# A nanobody on an armadillo repeat surface

The surface our binder covered was built mostly from helices, with a little loop alongside, and it mixed aromatic and aliphatic side chains with polar and charged ones. It belonged to an armadillo repeat-containing protein from the Cicadellinae, a group of leafhoppers.

Here was the target: MFTTNERLKSRTGKNNVGRYEFLKQLTEEFKSTASPDAKHQVMANLANFSYDPINYEHLRSLGVLDIFLEHLTEEDVTLTRFALGGLCNLALDPENKEYINSSGGISQISNCLSSSCIETVQYAVTSLMFLMTAKYKDEITSDANIARMLELSHHPDKRIQNLAVIFLDDYCHRDQVHRMRSNVTTIPLPGSQAPTPQ

And here was the starting nanobody: QVQLVESGGGLVQAGGSLRLSCAASGSTSSIAQMGWYRQAPGKERELVAAIQLLIEPNYYADSVKGRFTISRDNAKNTVYLQMNSLKPEDTAVYYCAALRLRTSKQYWGQGTQVTVSS

Residues were numbered sequentially along each chain, not by an antibody scheme. Every structure and every change in binding came from computation, and none was checked by experiment.

## 1. Q52L/I55F/R100V/T103V

We began with the starting design as the current lead. In its CDR2, Q52 hydrogen-bonded to target N89, and I55 lay against target Y123 and T126. In CDR3, R100 grazed target L92, and T103 grazed target L92 and P94.

The predicted binding outcome for Q52L/I55F/R100V/T103V, against the current lead, was a large loss. No reliable pose emerged, so the four mutations could not be told apart.

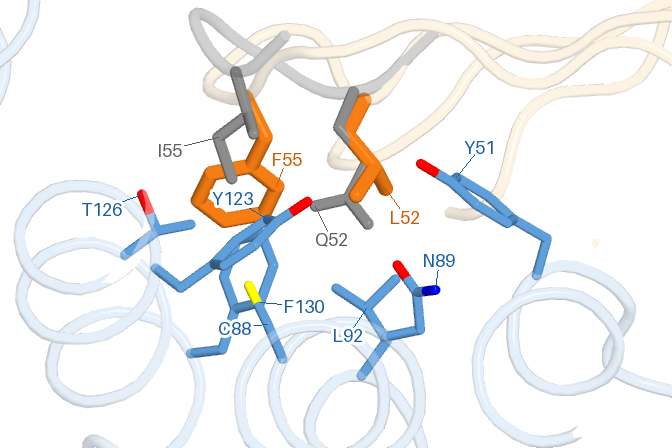
I55F and Q52L are laid onto the earlier pose near target N89, Y123, T126 and F130, with old side chains gray, new ones orange and target residues blue. These views use one predicted model apiece and draw its polar contacts as dashes; the description keeps to bonds found in a majority of the models.

## 2. L54Y/T103W

This step brought in two aromatics. Binder L54 had rested on target L163, while T103 only brushed target L92 and P94.

Binding-wise, the variant was predicted to be badly impaired. It could not be placed with confidence. Added bulk at either position may have been responsible.

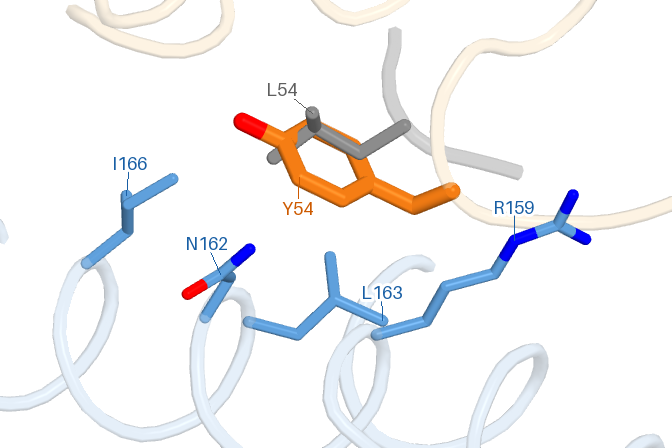
L54Y is shown with target R159, N162, L163 and I166.

## 3. E56I/Y59L/L99I/R102Y

Binder E56 formed a salt bridge with target R159. Y59 lay against target Y51, L99 lay against target P53, and R102 just reached target P94.

With E56I/Y59L/L99I/R102Y, engagement with the target was expected to be severely impaired. The pose was uncertain, though losing both a charge partner and an aromatic contact was a plausible cost.

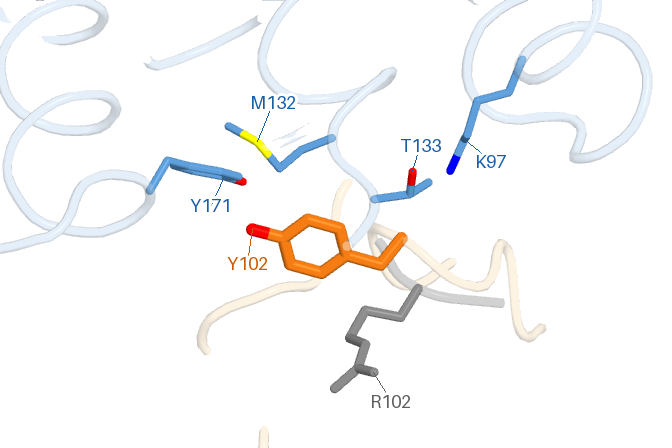
R102Y is shown with target K97, M132, T133 and Y171.

## 4. A32S/E56Q

In CDR1, the methyl group of A32 sat against target L92 and F130, while E56 paired with target R159.

Computed affinity after A32S/E56Q stood far below that of the current lead, with no trustworthy pose. A hydroxyl may have suited that greasy patch poorly, or the missing negative charge may have mattered.

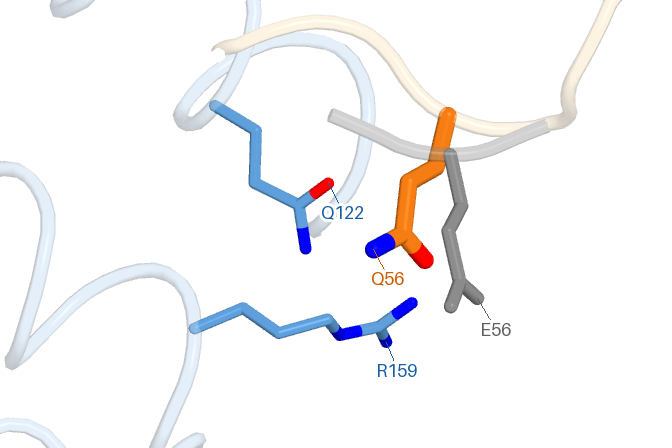
E56Q is laid onto the earlier pose beside target Q122 and R159.

## 5. Y59H/L101G

Binder Y59 leaned on target Y51. L101 touched target F130, and its backbone hydrogen-bonded to target K97.

In silico, Y59H/L101G lowered affinity sharply. There was no dependable complex to inspect, but both mutations removed nonpolar surface, and glycine may also have loosened CDR3.

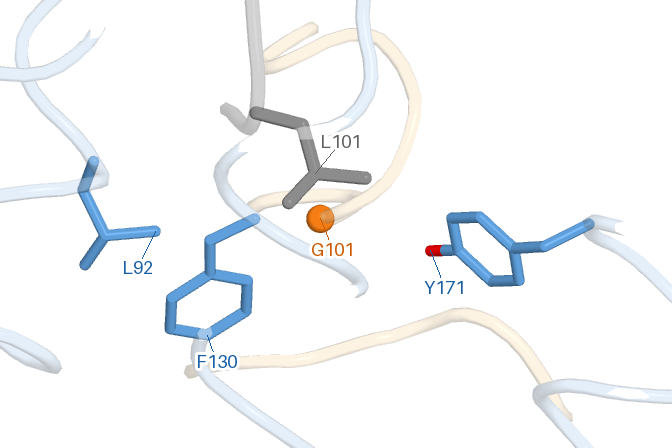
L101G is shown with target L92, F130 and Y171.

## 6. L54P

Here a single mutation replaced the binder leucine that rested on target L163.

L54P was expected to lower affinity greatly, and it left the pose unresolved. Proline, with its shorter reach and constrained backbone, probably could not reproduce the fit of leucine.

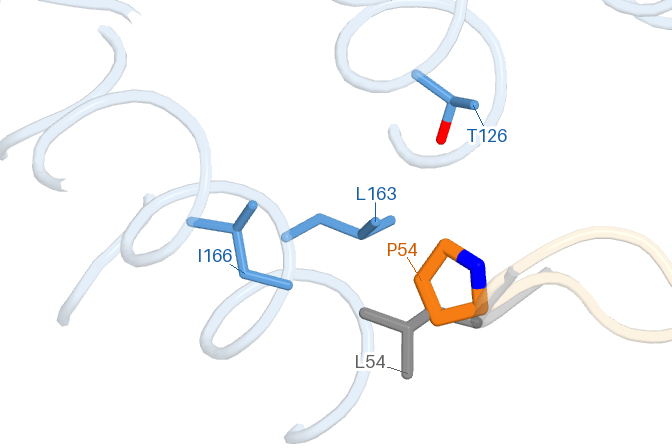
L54P is laid onto the earlier pose near target T126, L163 and I166.

## 7. T103F

Binder T103, which made only glancing contact with target L92 and P94, became phenylalanine.

Compared with the current lead, the predicted outcome was a large loss of binding, without a credible pose. Such light contacts did not explain it. Since tryptophan here had also been part of a losing variant, the loop may have had trouble accommodating a large ring.

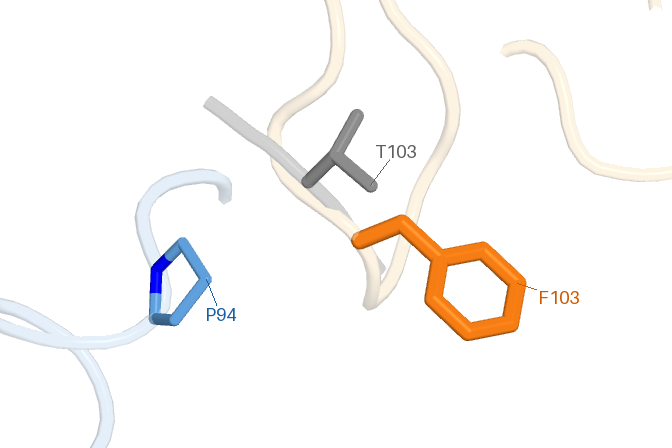
T103F is laid onto the earlier pose beside target P94.

## 8. L54W

We returned to binder L54, the neighbour of target L163, this time with tryptophan.

In predicted binding, the L54W variant was heavily impaired, and its placement was unclear. Taken with proline and tyrosine, this suggested that the shape of leucine mattered, beyond its being hydrophobic.

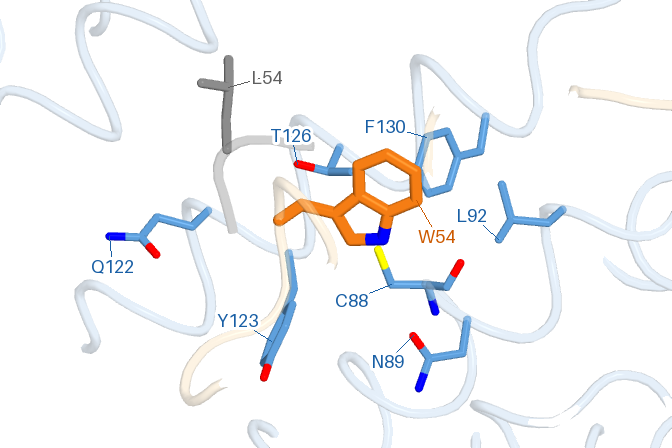
L54W is laid onto the earlier pose, with target residues including N89, Y123, T126 and F130.

## 9. Y59H

This step tried Y59H alone, changing the binder ring that lay against target Y51.

Once the binder took on Y59H, its modelled engagement was much weaker, and no convincing pose remained. This half of step 5 was therefore damaging by itself. The smaller, more polar histidine probably made a poorer partner for the target tyrosine.

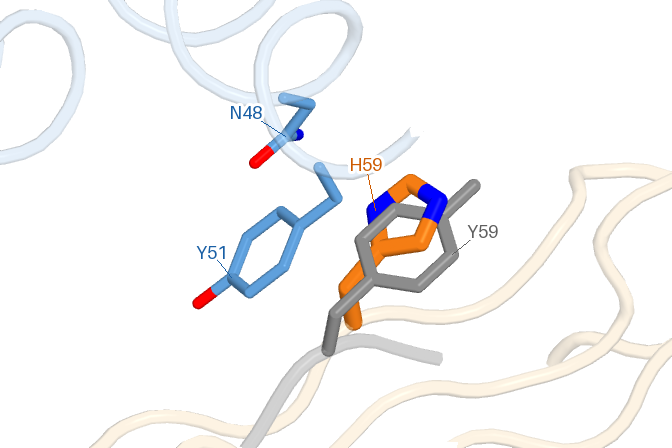
Y59H is shown with target N48 and Y51.

## 10. I55Y/Y59I/L99I/R102M

Binder I55 sat on target Y123 and T126, Y59 on target Y51, and L99 on target P53. R102 skimmed target P94.

Predicted affinity after these four mutations stood far below that of the current lead. The new contacts could not be established. Replacing Y59 was one suspect, given step 9, and crowding at position 55 was another.

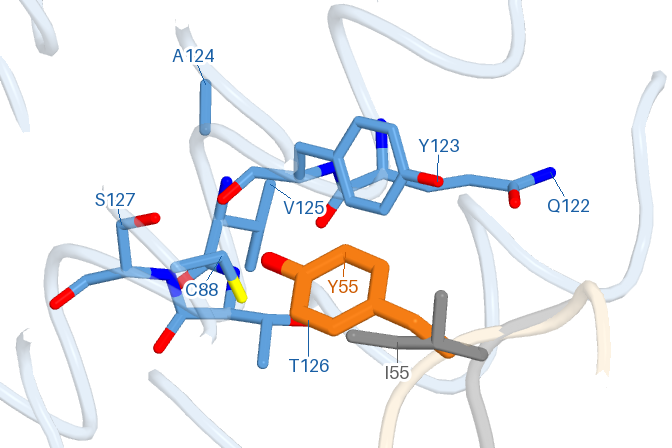
I55Y is laid onto the earlier pose near target C88, Q122, Y123 and T126.

## 11. E56T/S104K

Two polar binder residues changed here. E56 had its salt bridge to target R159, and S104 nestled against target D93 and hydrogen-bonded to it.

By computation, E56T/S104K cut affinity steeply and gave no reliable pose. Any attraction between the lysine and target D93 apparently failed to offset the cost of the two changes.

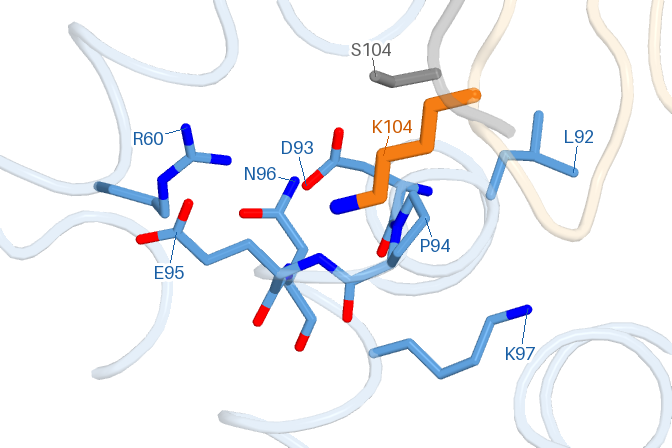
S104K is laid onto the earlier pose near target L92, D93, P94 and K97.

## 12. Q33L/E56G/L99I/R100D

Binder Q33 hydrogen-bonded to the backbone of target Y51, and E56 paired with target R159. L99 met target P53, while R100 scarcely reached target L92.

These mutations were expected to lower affinity, plainly though less drastically than the earlier ones. The pose was again doubtful. Neither leucine nor glycine could supply the polar side-chain bond it replaced, which may have contributed.

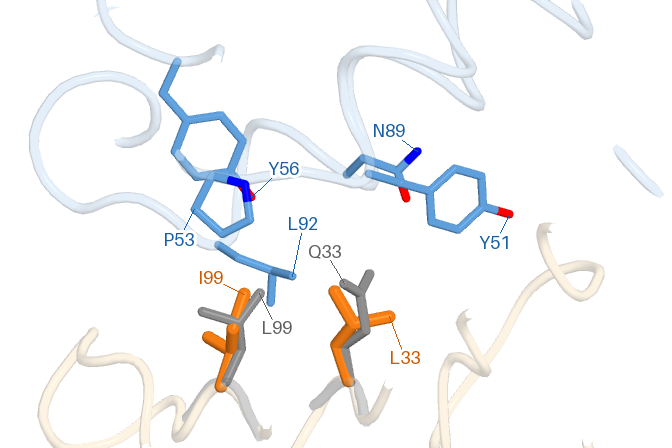
L99I and Q33L are laid onto the earlier pose near target Y51, P53, N89 and L92.

## 13. Q52L

This step took one mutation from step 1, replacing the binder glutamine that hydrogen-bonded to target N89.

The predicted binding outcome for Q52L was a large gain, and the variant became the current lead.

L52 now pressed against target N89 and F130. The glutamine's hydrogen bond was gone, as was the one from the backbone of binder L101 to target K97. Nonpolar packing beside F130 seemed to be worth more than those bonds. The loss in step 1 thus appeared to involve the accompanying mutations.

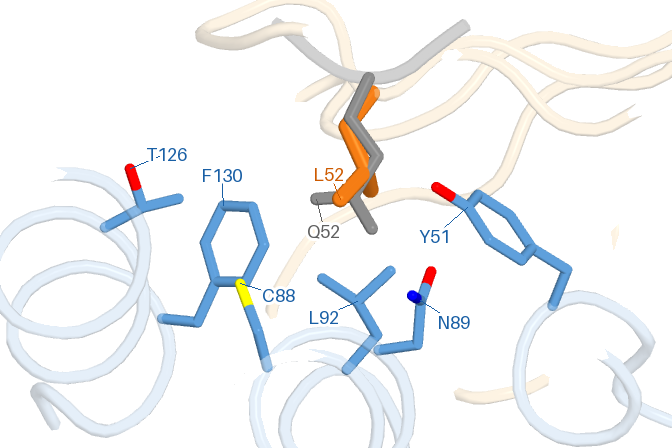
Q52L is shown with target Y51, N89, L92 and F130.

## 14. L52D/I55K/P57I/N58L

In the current lead, L52 met target N89 and F130, and I55 met target Y123, T126 and L163. The backbone of P57 hydrogen-bonded to target Y51, which binder N58 lightly brushed.

Binding-wise, this variant was predicted to be greatly impaired, with no dependable pose. A likely reason was the cost of burying charges where two hydrophobic side chains had been.

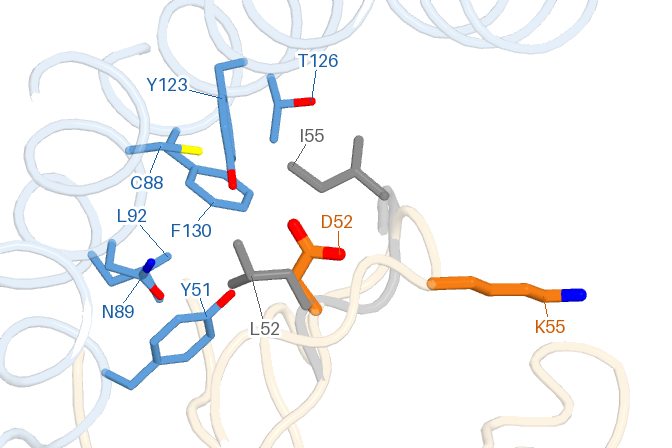
L52D and I55K are laid onto the earlier pose near target N89, Y123, T126 and F130.

## 15. P57I/S104G

Binder P57 had its backbone bond to target Y51. By now, S104 only skimmed target L92, D93 and P94.

With P57I/S104G, engagement was expected to be enhanced, and both mutations joined Q52L in the current lead.

I57 gave up the backbone bond and lay against target E119 and Y123. G104 formed a backbone-to-backbone hydrogen bond with target L92, while binder I55 lost touch with target T126. Isoleucine may have added useful packing, and glycine may have let CDR3 approach more closely, but neither was tested alone.

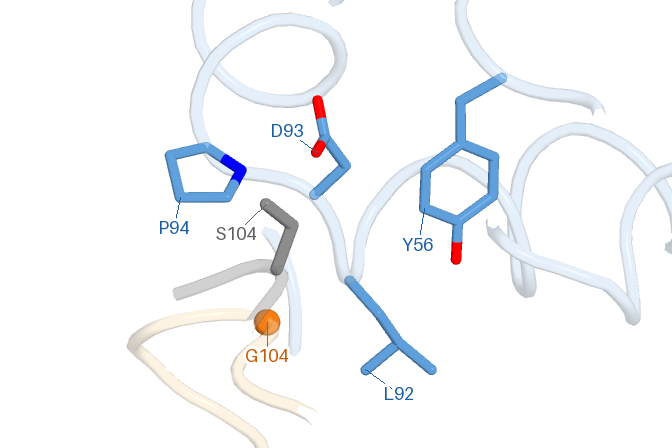
S104G is shown with target Y56, L92, D93 and P94.

## 16. L99I/R100D/L101M/R102Y

Four consecutive CDR3 residues changed. L99 had rested on target P53 and L92, and R100 had grazed that same leucine. L101 had touched target F130, and R102 had hydrogen-bonded to the backbone of target M132.

Computed affinity afterwards stood above that of the current lead, so all four mutations were carried forward.

I99 and D100 kept their predecessors' contacts, while Y102 lost the hydrogen bond and merely brushed target P94 and K97. M101 spread across target M129, F130 and Y171 and regained the backbone bond to target K97. The long, flexible methionine offered a tempting explanation, although the gain belonged to the set.

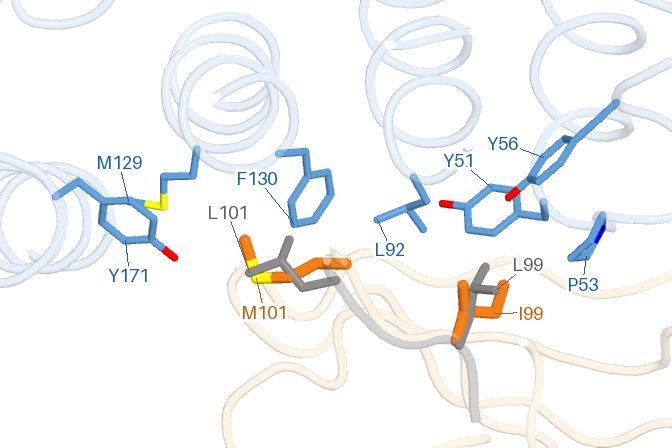
L101M and L99I are shown with target P53, L92, M129, F130 and Y171.

## 17. I55V/Y59R

Binder I55 now lay against target Q122, Y123 and L163, and Y59 against target N48 and Y51.

In silico, I55V/Y59R lowered affinity greatly, and the current lead stayed as it was.

V55 touched target Q122, T126 and L163 and made a backbone hydrogen bond to Q122, but no longer packed against target Y123. R59 kept target Y51, adding a salt bridge to target E119 and a hydrogen bond to target Y123. Elsewhere, binder Y37 lost its bond to target D52, and binder L54 lost its packing with target L163. The new polar bonds may have come at the expense of the wider fit.

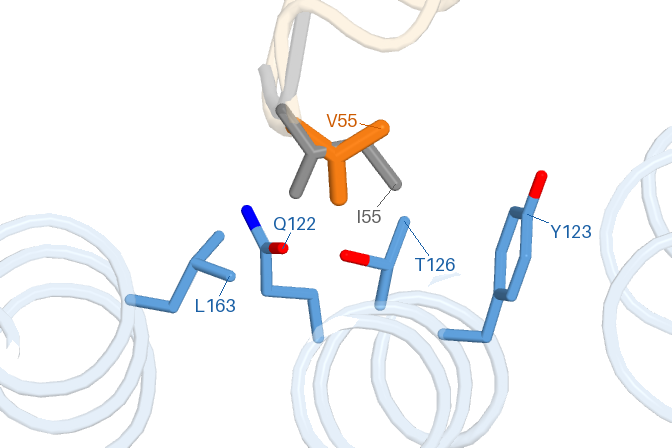
I55V is shown with target Q122, Y123, T126 and L163.

## What this target wanted

The best design came from step 16. It carried Q52L/P57I/L99I/R100D/L101M/R102Y/S104G, had a confidently modelled interface, and was predicted to bind far better than the start.

Its sequence was: QVQLVESGGGLVQAGGSLRLSCAASGSTSSIAQMGWYRQAPGKERELVAAILLLIEINYYADSVKGRFTISRDNAKNTVYLQMNSLKPEDTAVYYCAAIDMYTGKQYWGQGTQVTVSS

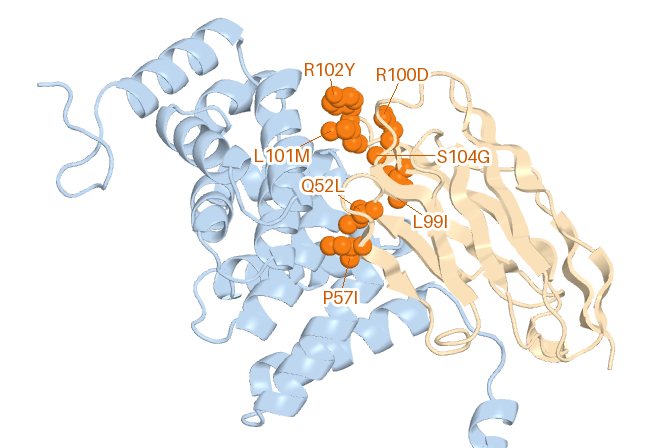
The final complex is shown with the target pale blue, the binder pale orange and the side chains that differ from the start as orange spheres.

The predictions favored aliphatic side chains in CDR2. The clearest case was binder L52, which ended up against target Y51 and N89. Nearby, L54 met target M129 and L163, I55 met target Q122, Y123 and L163, and I57 met target E119 and Y123.

They also favored keeping tyrosine at binder position 59, against target N48 and Y51. Binder Q33, Y37, L47, A50, I99 and Q106 surrounded the target stretch from Y51 to P53, with Q33 and Y37 supplying hydrogen bonds. The small binder A32 sat against target L92 and F130, and framework E44 paired with target R19. In CDR3, the favored combination included a flexible hydrophobic residue at 101 and glycine at 104, though each arrived with other mutations.

As for what to avoid, single mutations argued against proline or tryptophan at binder position 54, histidine at 59 and phenylalanine at 103. Combined mutations cast less certain doubt on charges at 52 and 55, rings at 55, and replacing E56. Overall, the predictions favored well-fitted nonpolar side chains over extra bulk or extra charge at the centre of this interface.